Target, the quinol monooxygenase YgiN from Microbulbifer (possibly one domain of the protein): MDGYTVSVVFEANNDQVEEMEEVVKDVYLPSIRESGMREYRWYRSRQNPNTFLLFMTWDSQAAFQAHVNTPHIQKAEADFVSKGILVKPAPESYWQYIKP

Starting binder, a nanobody of 118 residues: QVQLQESGGGLVQAGGSLRLSCAGSGRTFTKLVVAWFRQAPGKEREFVSSITWDGSAIVYRDSVKGRFTIARDNAANAVYLQMNSLKPEDTAVYYCAAFRVFAPQAYWGQGTQVTVSS

Folding the sequences together gives this model.
Amino acid sequence: MDGYTVSVVFEANNDQVEEMEEVVKDVYLPSIRESGMREYRWYRSRQNPNTFLLFMTWDSQAAFQAHVNTPHIQKAEADFVSKGILVKPAPESYWQYIKP
Amino acid sequence: QVQLQESGGGLVQAGGSLRLSCAGSGRTFTKLVVAWFRQAPGKEREFVSSITWDGSAIVYRDSVKGRFTIARDNAANAVYLQMNSLKPEDTAVYYCAAFRVFAPQAYWGQGTQVTVSS
Repeated sequence: MDGYTVSVVFEANNDQVEEMEEVVKDVYLPSIRESGMREYRWYRSRQNPNTFLLFMTWDSQAAFQAHVNTPHIQKAEADFVSKGILVKPAPESYWQYIKP
Repeated sequence: QVQLQESGGGLVQAGGSLRLSCAGSGRTFTKLVVAWFRQAPGKEREFVSSITWDGSAIVYRDSVKGRFTIARDNAANAVYLQMNSLKPEDTAVYYCAAFRVFAPQAYWGQGTQVTVSS
């Protein structure tokens, strides 16, 4: 019911917003097809156009860990590094649902 | 669980060289991106260099290109930063970090001081 909710913030370099959007497209469809996926949404910051948020919910921590280890995510990690998109590690962001 | 420890810092004259080491613990260290950051007093922490788990992709901050070389030895559970042609502006505490790009958890070392005198 509650699921395992994770958010990750990405900081693209000034010239690489389009490259970041390509990575978003490349990972989206394979990710929503994974077992245990509940929610997988990408957002852009309204305040900083180079900042992206991935907000996701998985059936379990194990499903999230499996996601991180898929070939499509590992390729995206290598693309981030090779293209110089990654500037700093994101802050830790794990969330618990609060049911009203 | 991953723990990181930096070593190899010290005092060196401008034009000199130092080699920093980032020793990782835990079996997952070899699956992580590793990056070096540095922080001078009164300044924000800044990116220096990064390397993928398999060494296939490497990035350098522009101001260190051609002077610094990052390398990884997964058999030794270690990442190195060779720093040549050091300048006073390279003076900082150097930190290694290990992480997965698509996960929020990052592991940090405690830092090693590098001081470059003119």

The site combines a helical stretch of the target, from F64 to S82, with strand residues such as V6, F10 and W42 and a loop running from G84 to Y94. The nanobody's CDR3 reaches all three parts, CDR1 and CDR2 meet the helix around target V81, and framework residues F37 and W108 rest on target P89. Residues are numbered sequentially along each chain, without an antibody numbering scheme. All structures and binding outcomes described here are computed, and none has been measured.

The first design makes two changes in CDR2, T52→S and A57→L. Both original residues touch target V81, and A57 also touches S82. Predicted binding is much weaker, with no reliable placement of the nanobody. Serine may give up useful packing, or leucine may crowd the helix, but the effects cannot be separated. The starting design is kept.

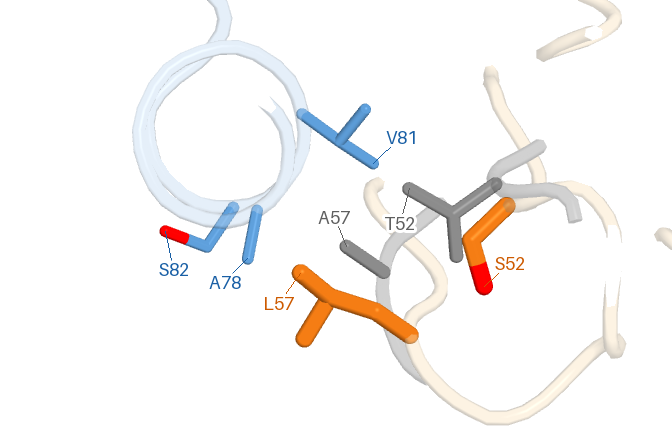
T52→S and A57→L near target A78, V81 and S82, with old side chains in gray, new ones in orange and target residues in blue. These views use one predicted model apiece and draw its polar contacts as dashes; a bond that most other predictions lack is treated as absent in the text.

In CDR3, A103→I enlarges a residue that touches target F64. The change is predicted to strengthen binding and is carried forward. Isoleucine retains F64 and reaches target V68, probably filling hydrophobic space that alanine leaves empty. Elsewhere, binder F37, V101 and P104 gain contacts with target V87, L86 and V8, respectively.

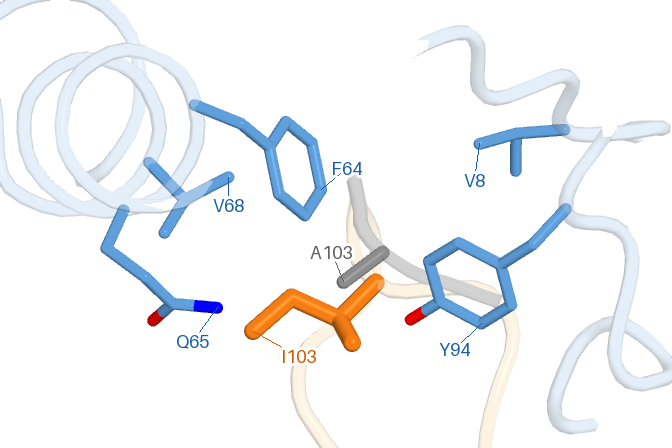
A103→I with target V8, F64, Q65, V68 and Y94.

The neighboring change F102→R replaces a ring that lies among target F10, W42, L54, I73, A76, E77 and F80. Predicted binding is greatly reduced, and no dependable complex emerges. Although E77 is acidic, the pocket is mostly nonpolar and is probably a costly place to bury a charge.

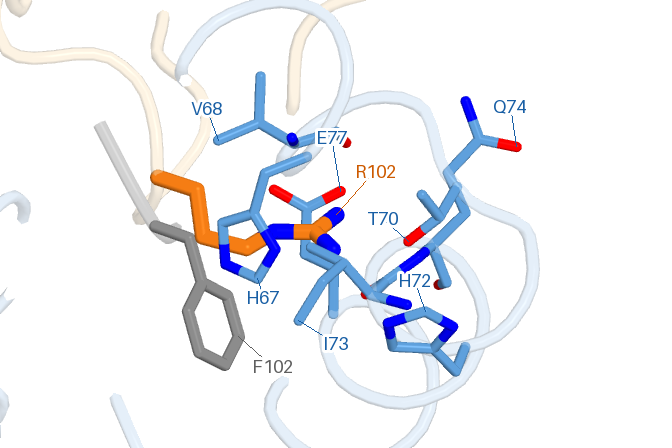
F102→R laid onto the earlier design's pose, with target H67, V68, T70, H72, I73, Q74 and E77.

I103→L exchanges the residue against target F64 and V68 for its isomer. Predicted binding is weaker. Leucine touches the same residues, but binder F37 loses target V87, K88 and P89, while binder F47 gains L86. The different branching may shift how the nanobody sits, and isoleucine stays.

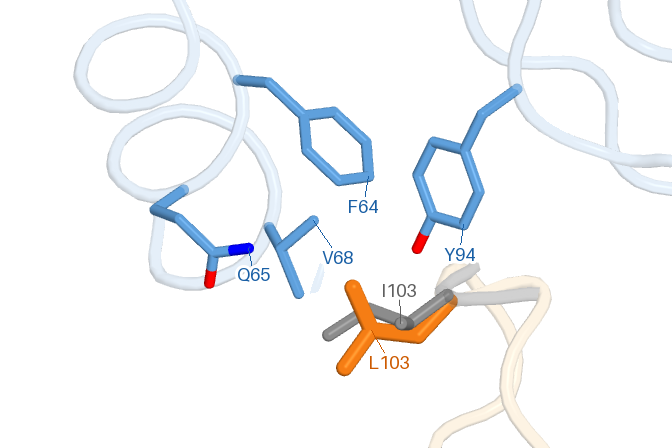
I103→L with target F64, Q65, V68 and Y94.

With F102→G, the side chain in the pocket around target F10, W42 and F80 is removed altogether. This is predicted to weaken binding severely, and the model finds no convincing arrangement of the pair. Glycine would leave the pocket empty and could also make CDR3 more flexible.

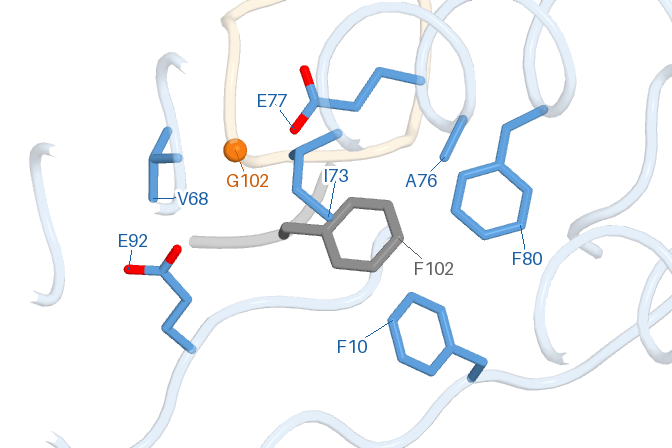
F102→G with target F10, V68, I73, A76, E77, F80 and E92.

F99→N puts a small polar amide in place of the CDR3 ring that rests on target P89. Predicted binding falls sharply, leaving the binder's position uncertain. Aromatic rings pack well against proline, and asparagine probably offers too little nonpolar surface to substitute.

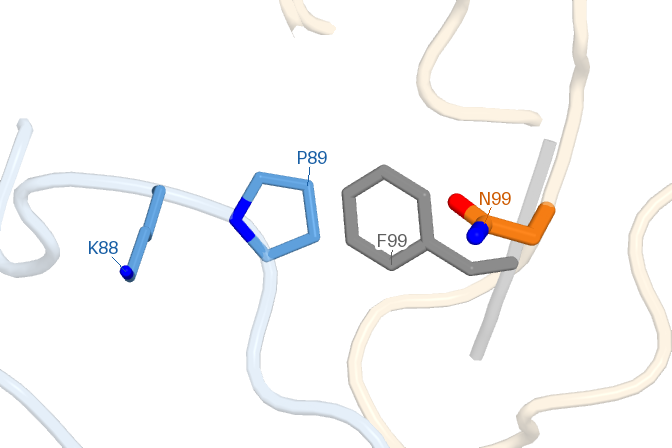
F99→N with target K88 and P89.

In CDR1, V33→I adds a carbon to a side chain that contacts target V81. Predicted binding is improved, making this the best design so far. I33 still touches V81 and may cover it more fully. The gain comes even though binder F37 and F47 lose contact with target V87, and binder V59 with target S82.

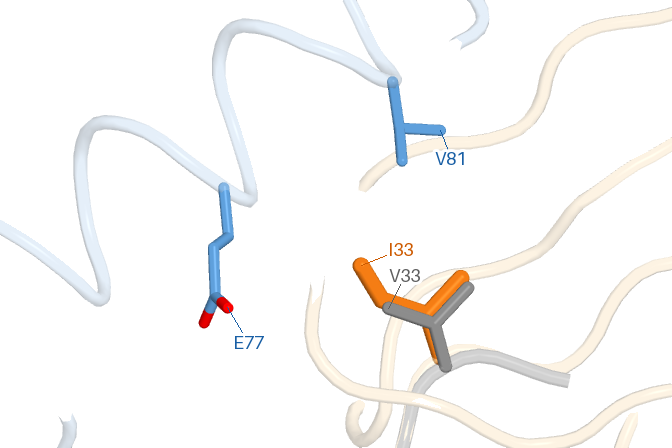
V33→I with target E77 and V81.

S56→D introduces a negative charge at a CDR2 position that has no consistent contact with the target. Predicted binding is essentially unchanged. Aspartate also finds no lasting partner, which suggests that the position faces solvent, and serine is retained.

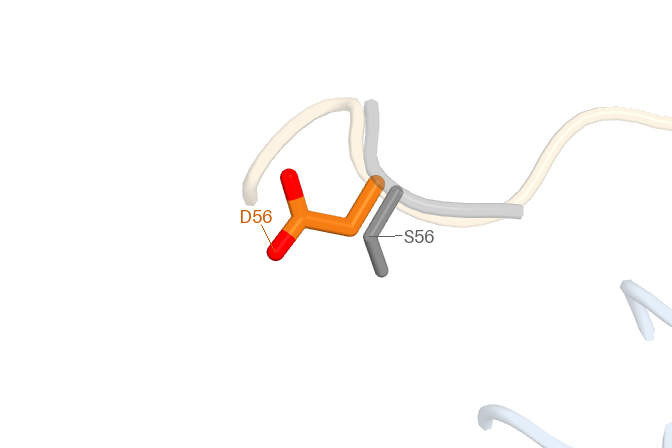
S56→D, with no target residue close enough to be drawn.

P104→R alters a CDR3 proline that lies against target V6, V8, E92, S93 and Y94 and shares a backbone hydrogen bond with E92. Predicted binding is far weaker, and no trustworthy bound structure results. A long, charged side chain is probably hard to accommodate beside the target's valines.

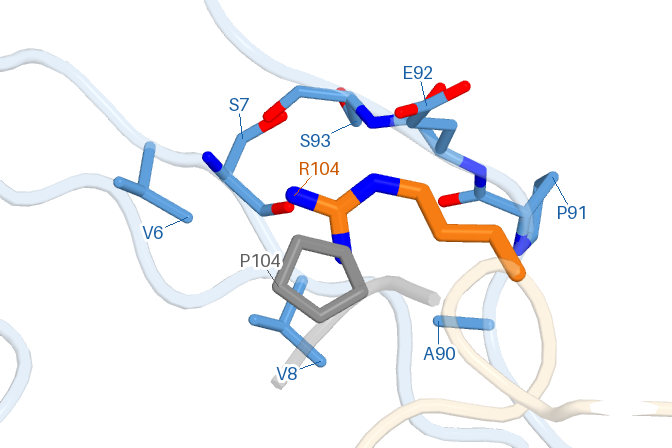
P104→R laid onto the earlier design's pose, with target V6, S7, V8, A90, P91, E92 and S93.

P104→I places a branched hydrocarbon at the same position, where proline meets target V6, V8 and Y94. This too is predicted to weaken binding greatly, and the complex cannot be modelled with confidence. Hydrophobicity alone therefore seems insufficient, perhaps because proline's ring also constrains the backbone of the loop.

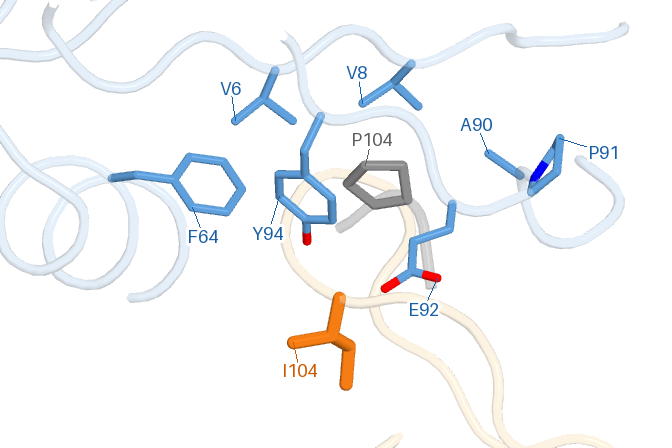
P104→I laid onto the earlier design's pose, with target V6, V8, F64, A90, P91, E92 and Y94.

P104→Y offers an aromatic ring to the patch that proline occupies between target V6, V8 and the E92 to Y94 segment. Predicted binding is again much reduced, with no settled placement. The similar outcomes for charged, aliphatic and aromatic replacements suggest a need for proline's compact shape, its rigidity or both.

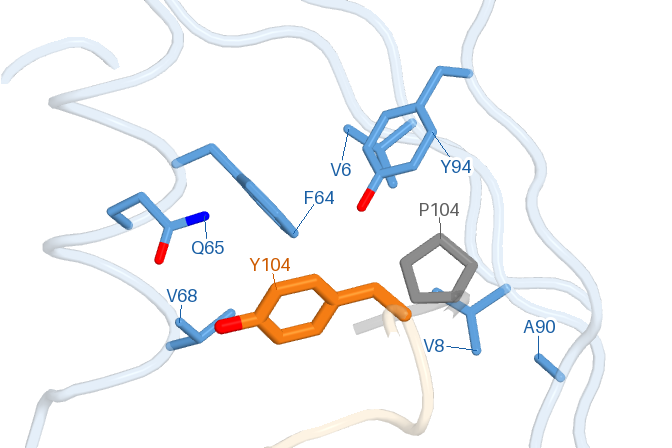
P104→Y laid onto the earlier design's pose, with target V6, V8, F64, Q65, V68, A90 and Y94.

F102→L keeps a hydrophobic residue in the pocket lined by target F10, W42, L54, I73, A76, E77 and F80, where phenylalanine also forms a backbone hydrogen bond to E77. Predicted binding is much weaker. Leucine preserves that bond but no longer reaches L54, I73 or A76. Binder F99 gains target K88, while the hydrogen bonds from binder R100 to target N69 and from binder P104 to target E92 disappear. An underfilled pocket appears to unsettle the rest of the loop.

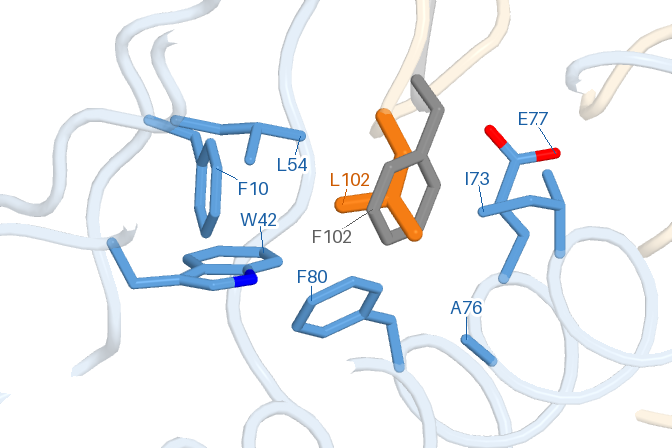
F102→L with target F10, W42, L54, I73, A76, E77 and F80.

I103→L returns, now in the design carrying I33, where I103 still touches target F64 and V68. Here the reduction in predicted binding is large. Leucine again keeps both contacts, and binder F47 gains target V87, but binder F102 loses its backbone bond to target E77 and binder P104 loses target V6 and V8. In both backgrounds the losses occur away from the changed residue, suggesting that isoleucine's branching near the backbone helps to position the binder.

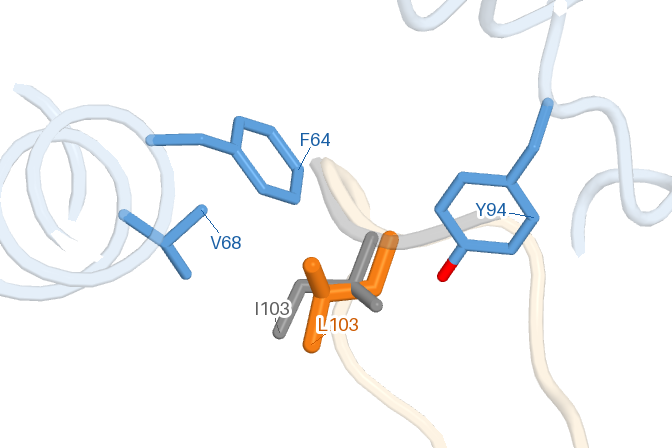
I103→L with target F64, V68 and Y94.

V101→I lengthens a CDR3 residue that contacts target F10, E77 and F80 and hydrogen-bonds to E77 through its backbone. Predicted binding is stronger, and the change is adopted. The same interactions persist, so the contacts do not explain the gain, although the extra carbon may fit more closely against the target's aromatic rings.

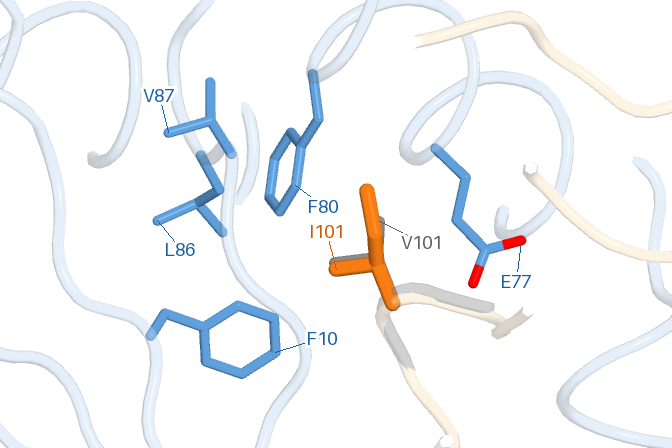
V101→I with target F10, E77, F80, L86 and V87.

The next design combines I58→F in CDR2 with F99→Y in CDR3. I58 only grazes target V81 and S82, while F99 rests on target P89. Together the changes are predicted to strengthen binding, and both enter the best design so far. F58 remains marginal to the interface and Y99 keeps a ring on P89. The contacts reveal no cause, and neither change can be credited alone.

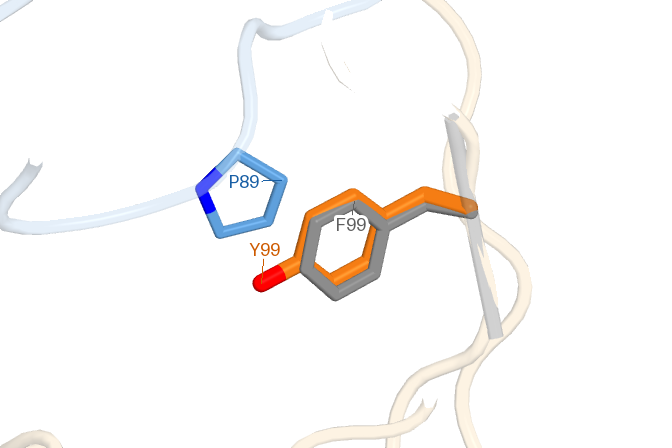
F99→Y with target P89.

Y99→L then replaces the ring on target P89 with an aliphatic side chain. Predicted binding is reduced, so tyrosine remains. Leucine still touches P89, but probably covers it less well than a flat ring does. This agrees with the earlier asparagine result, in which both the ring and the nonpolar character were lost.

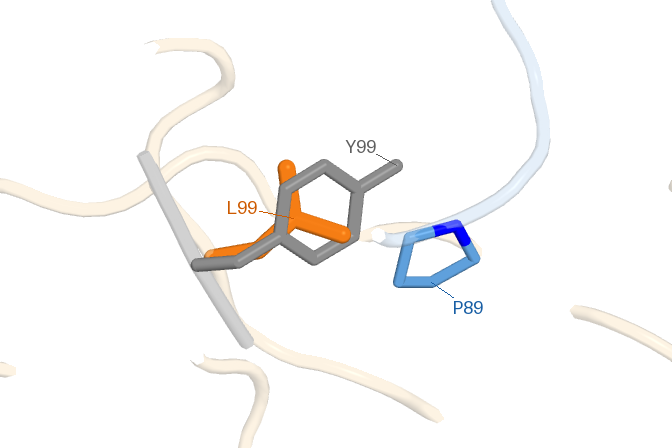
Y99→L with target P89.

R100→F changes a CDR3 arginine that forms a salt bridge with target E77 and hydrogen bonds to N69 and the backbone of V68. The design is predicted to bind far more weakly. Phenylalanine lies against target Q74 and E77 but can make none of those polar interactions. Binder W53 gains target A78, and binder V59 loses target G84. The new packing seems a poor exchange for arginine's charge and hydrogen bonds.

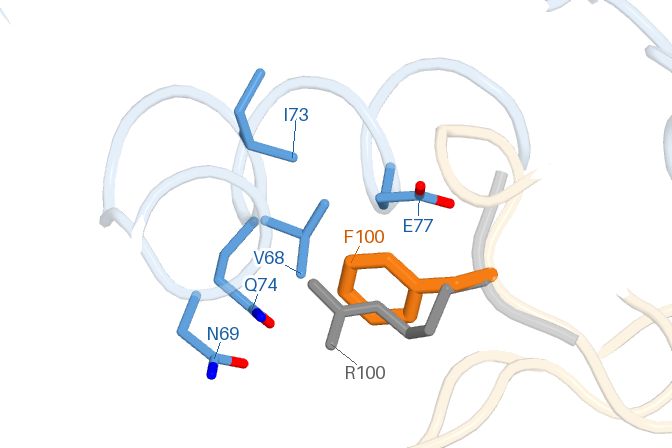
R100→F with target V68, N69, I73, Q74 and E77.

F102→Y adds a hydroxyl to the ring enclosed by target F10, W42, F80 and their neighbors. Predicted binding is greatly reduced. Tyrosine loses target W42 and A76 and the backbone bond to E77. Binder P104 loses target V8 and its bond to E92, and binder F37 leaves target P89. The pocket probably lacks room or a polar partner for the hydroxyl, so that the loop is displaced.

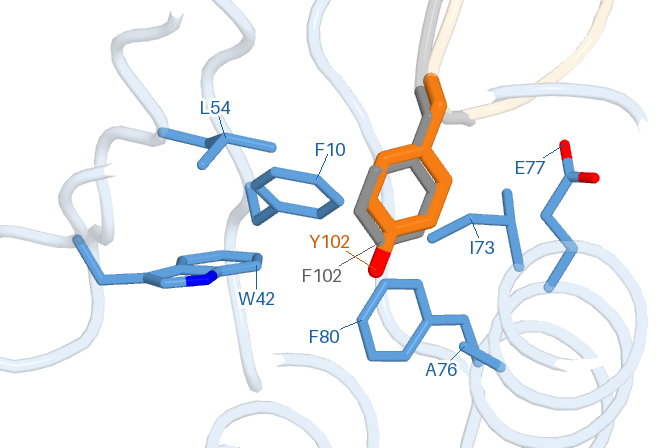
F102→Y with target F10, W42, L54, I73, A76, E77 and F80.

The best design overall carries V33→I, I58→F, F99→Y, V101→I and A103→I. Its interface is modelled with confidence, and its predicted binding is much stronger than that of the starting nanobody.

Final sequence: QVQLQESGGGLVQAGGSLRLSCAGSGRTFTKLIVAWFRQAPGKEREFVSSITWDGSAFVYRDSVKGRFTIARDNAANAVYLQMNSLKPEDTAVYYCAAYRIFIPQAYWGQGTQVTVSS

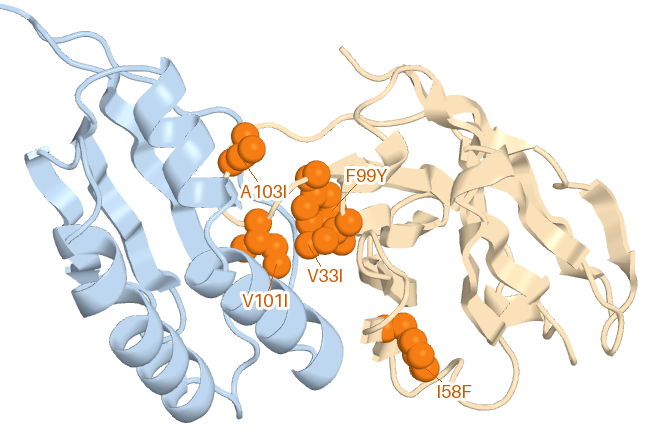
The whole final complex, with the target in pale blue, the binder in pale orange and the side chains that differ from the start as orange spheres.

The predictions favor a binder whose interface is carried by CDR3 positions 99 to 104. They call for phenylalanine at 102, filling the pocket around target F10, W42 and F80, and proline at 104, against target V6, V8 and Y94. Arginine at 100 supplies polar interactions with target V68, N69 and E77, and an aromatic ring at 99 suits target P89. Isoleucine is preferred at 103 against target F64 and V68, at 101 against target F10 and F80, and at CDR1 position 33 against target V81. In each case, a modest enlargement of an existing hydrophobic contact improves predicted binding. F58 and Y99 are supported only as a pair, and position 56 accepts serine or aspartate.

The predictions argue against shrinking the residue at 102 or giving it a charge or hydroxyl, replacing the proline at 104, and trading the arginine at 100 for a nonpolar ring. They also disfavor leucine at 103, leucine or asparagine at 99, and the combination of serine at 52 with leucine at 57. Across this largely hydrophobic site, the favored side chains match the target in shape as well as in chemistry.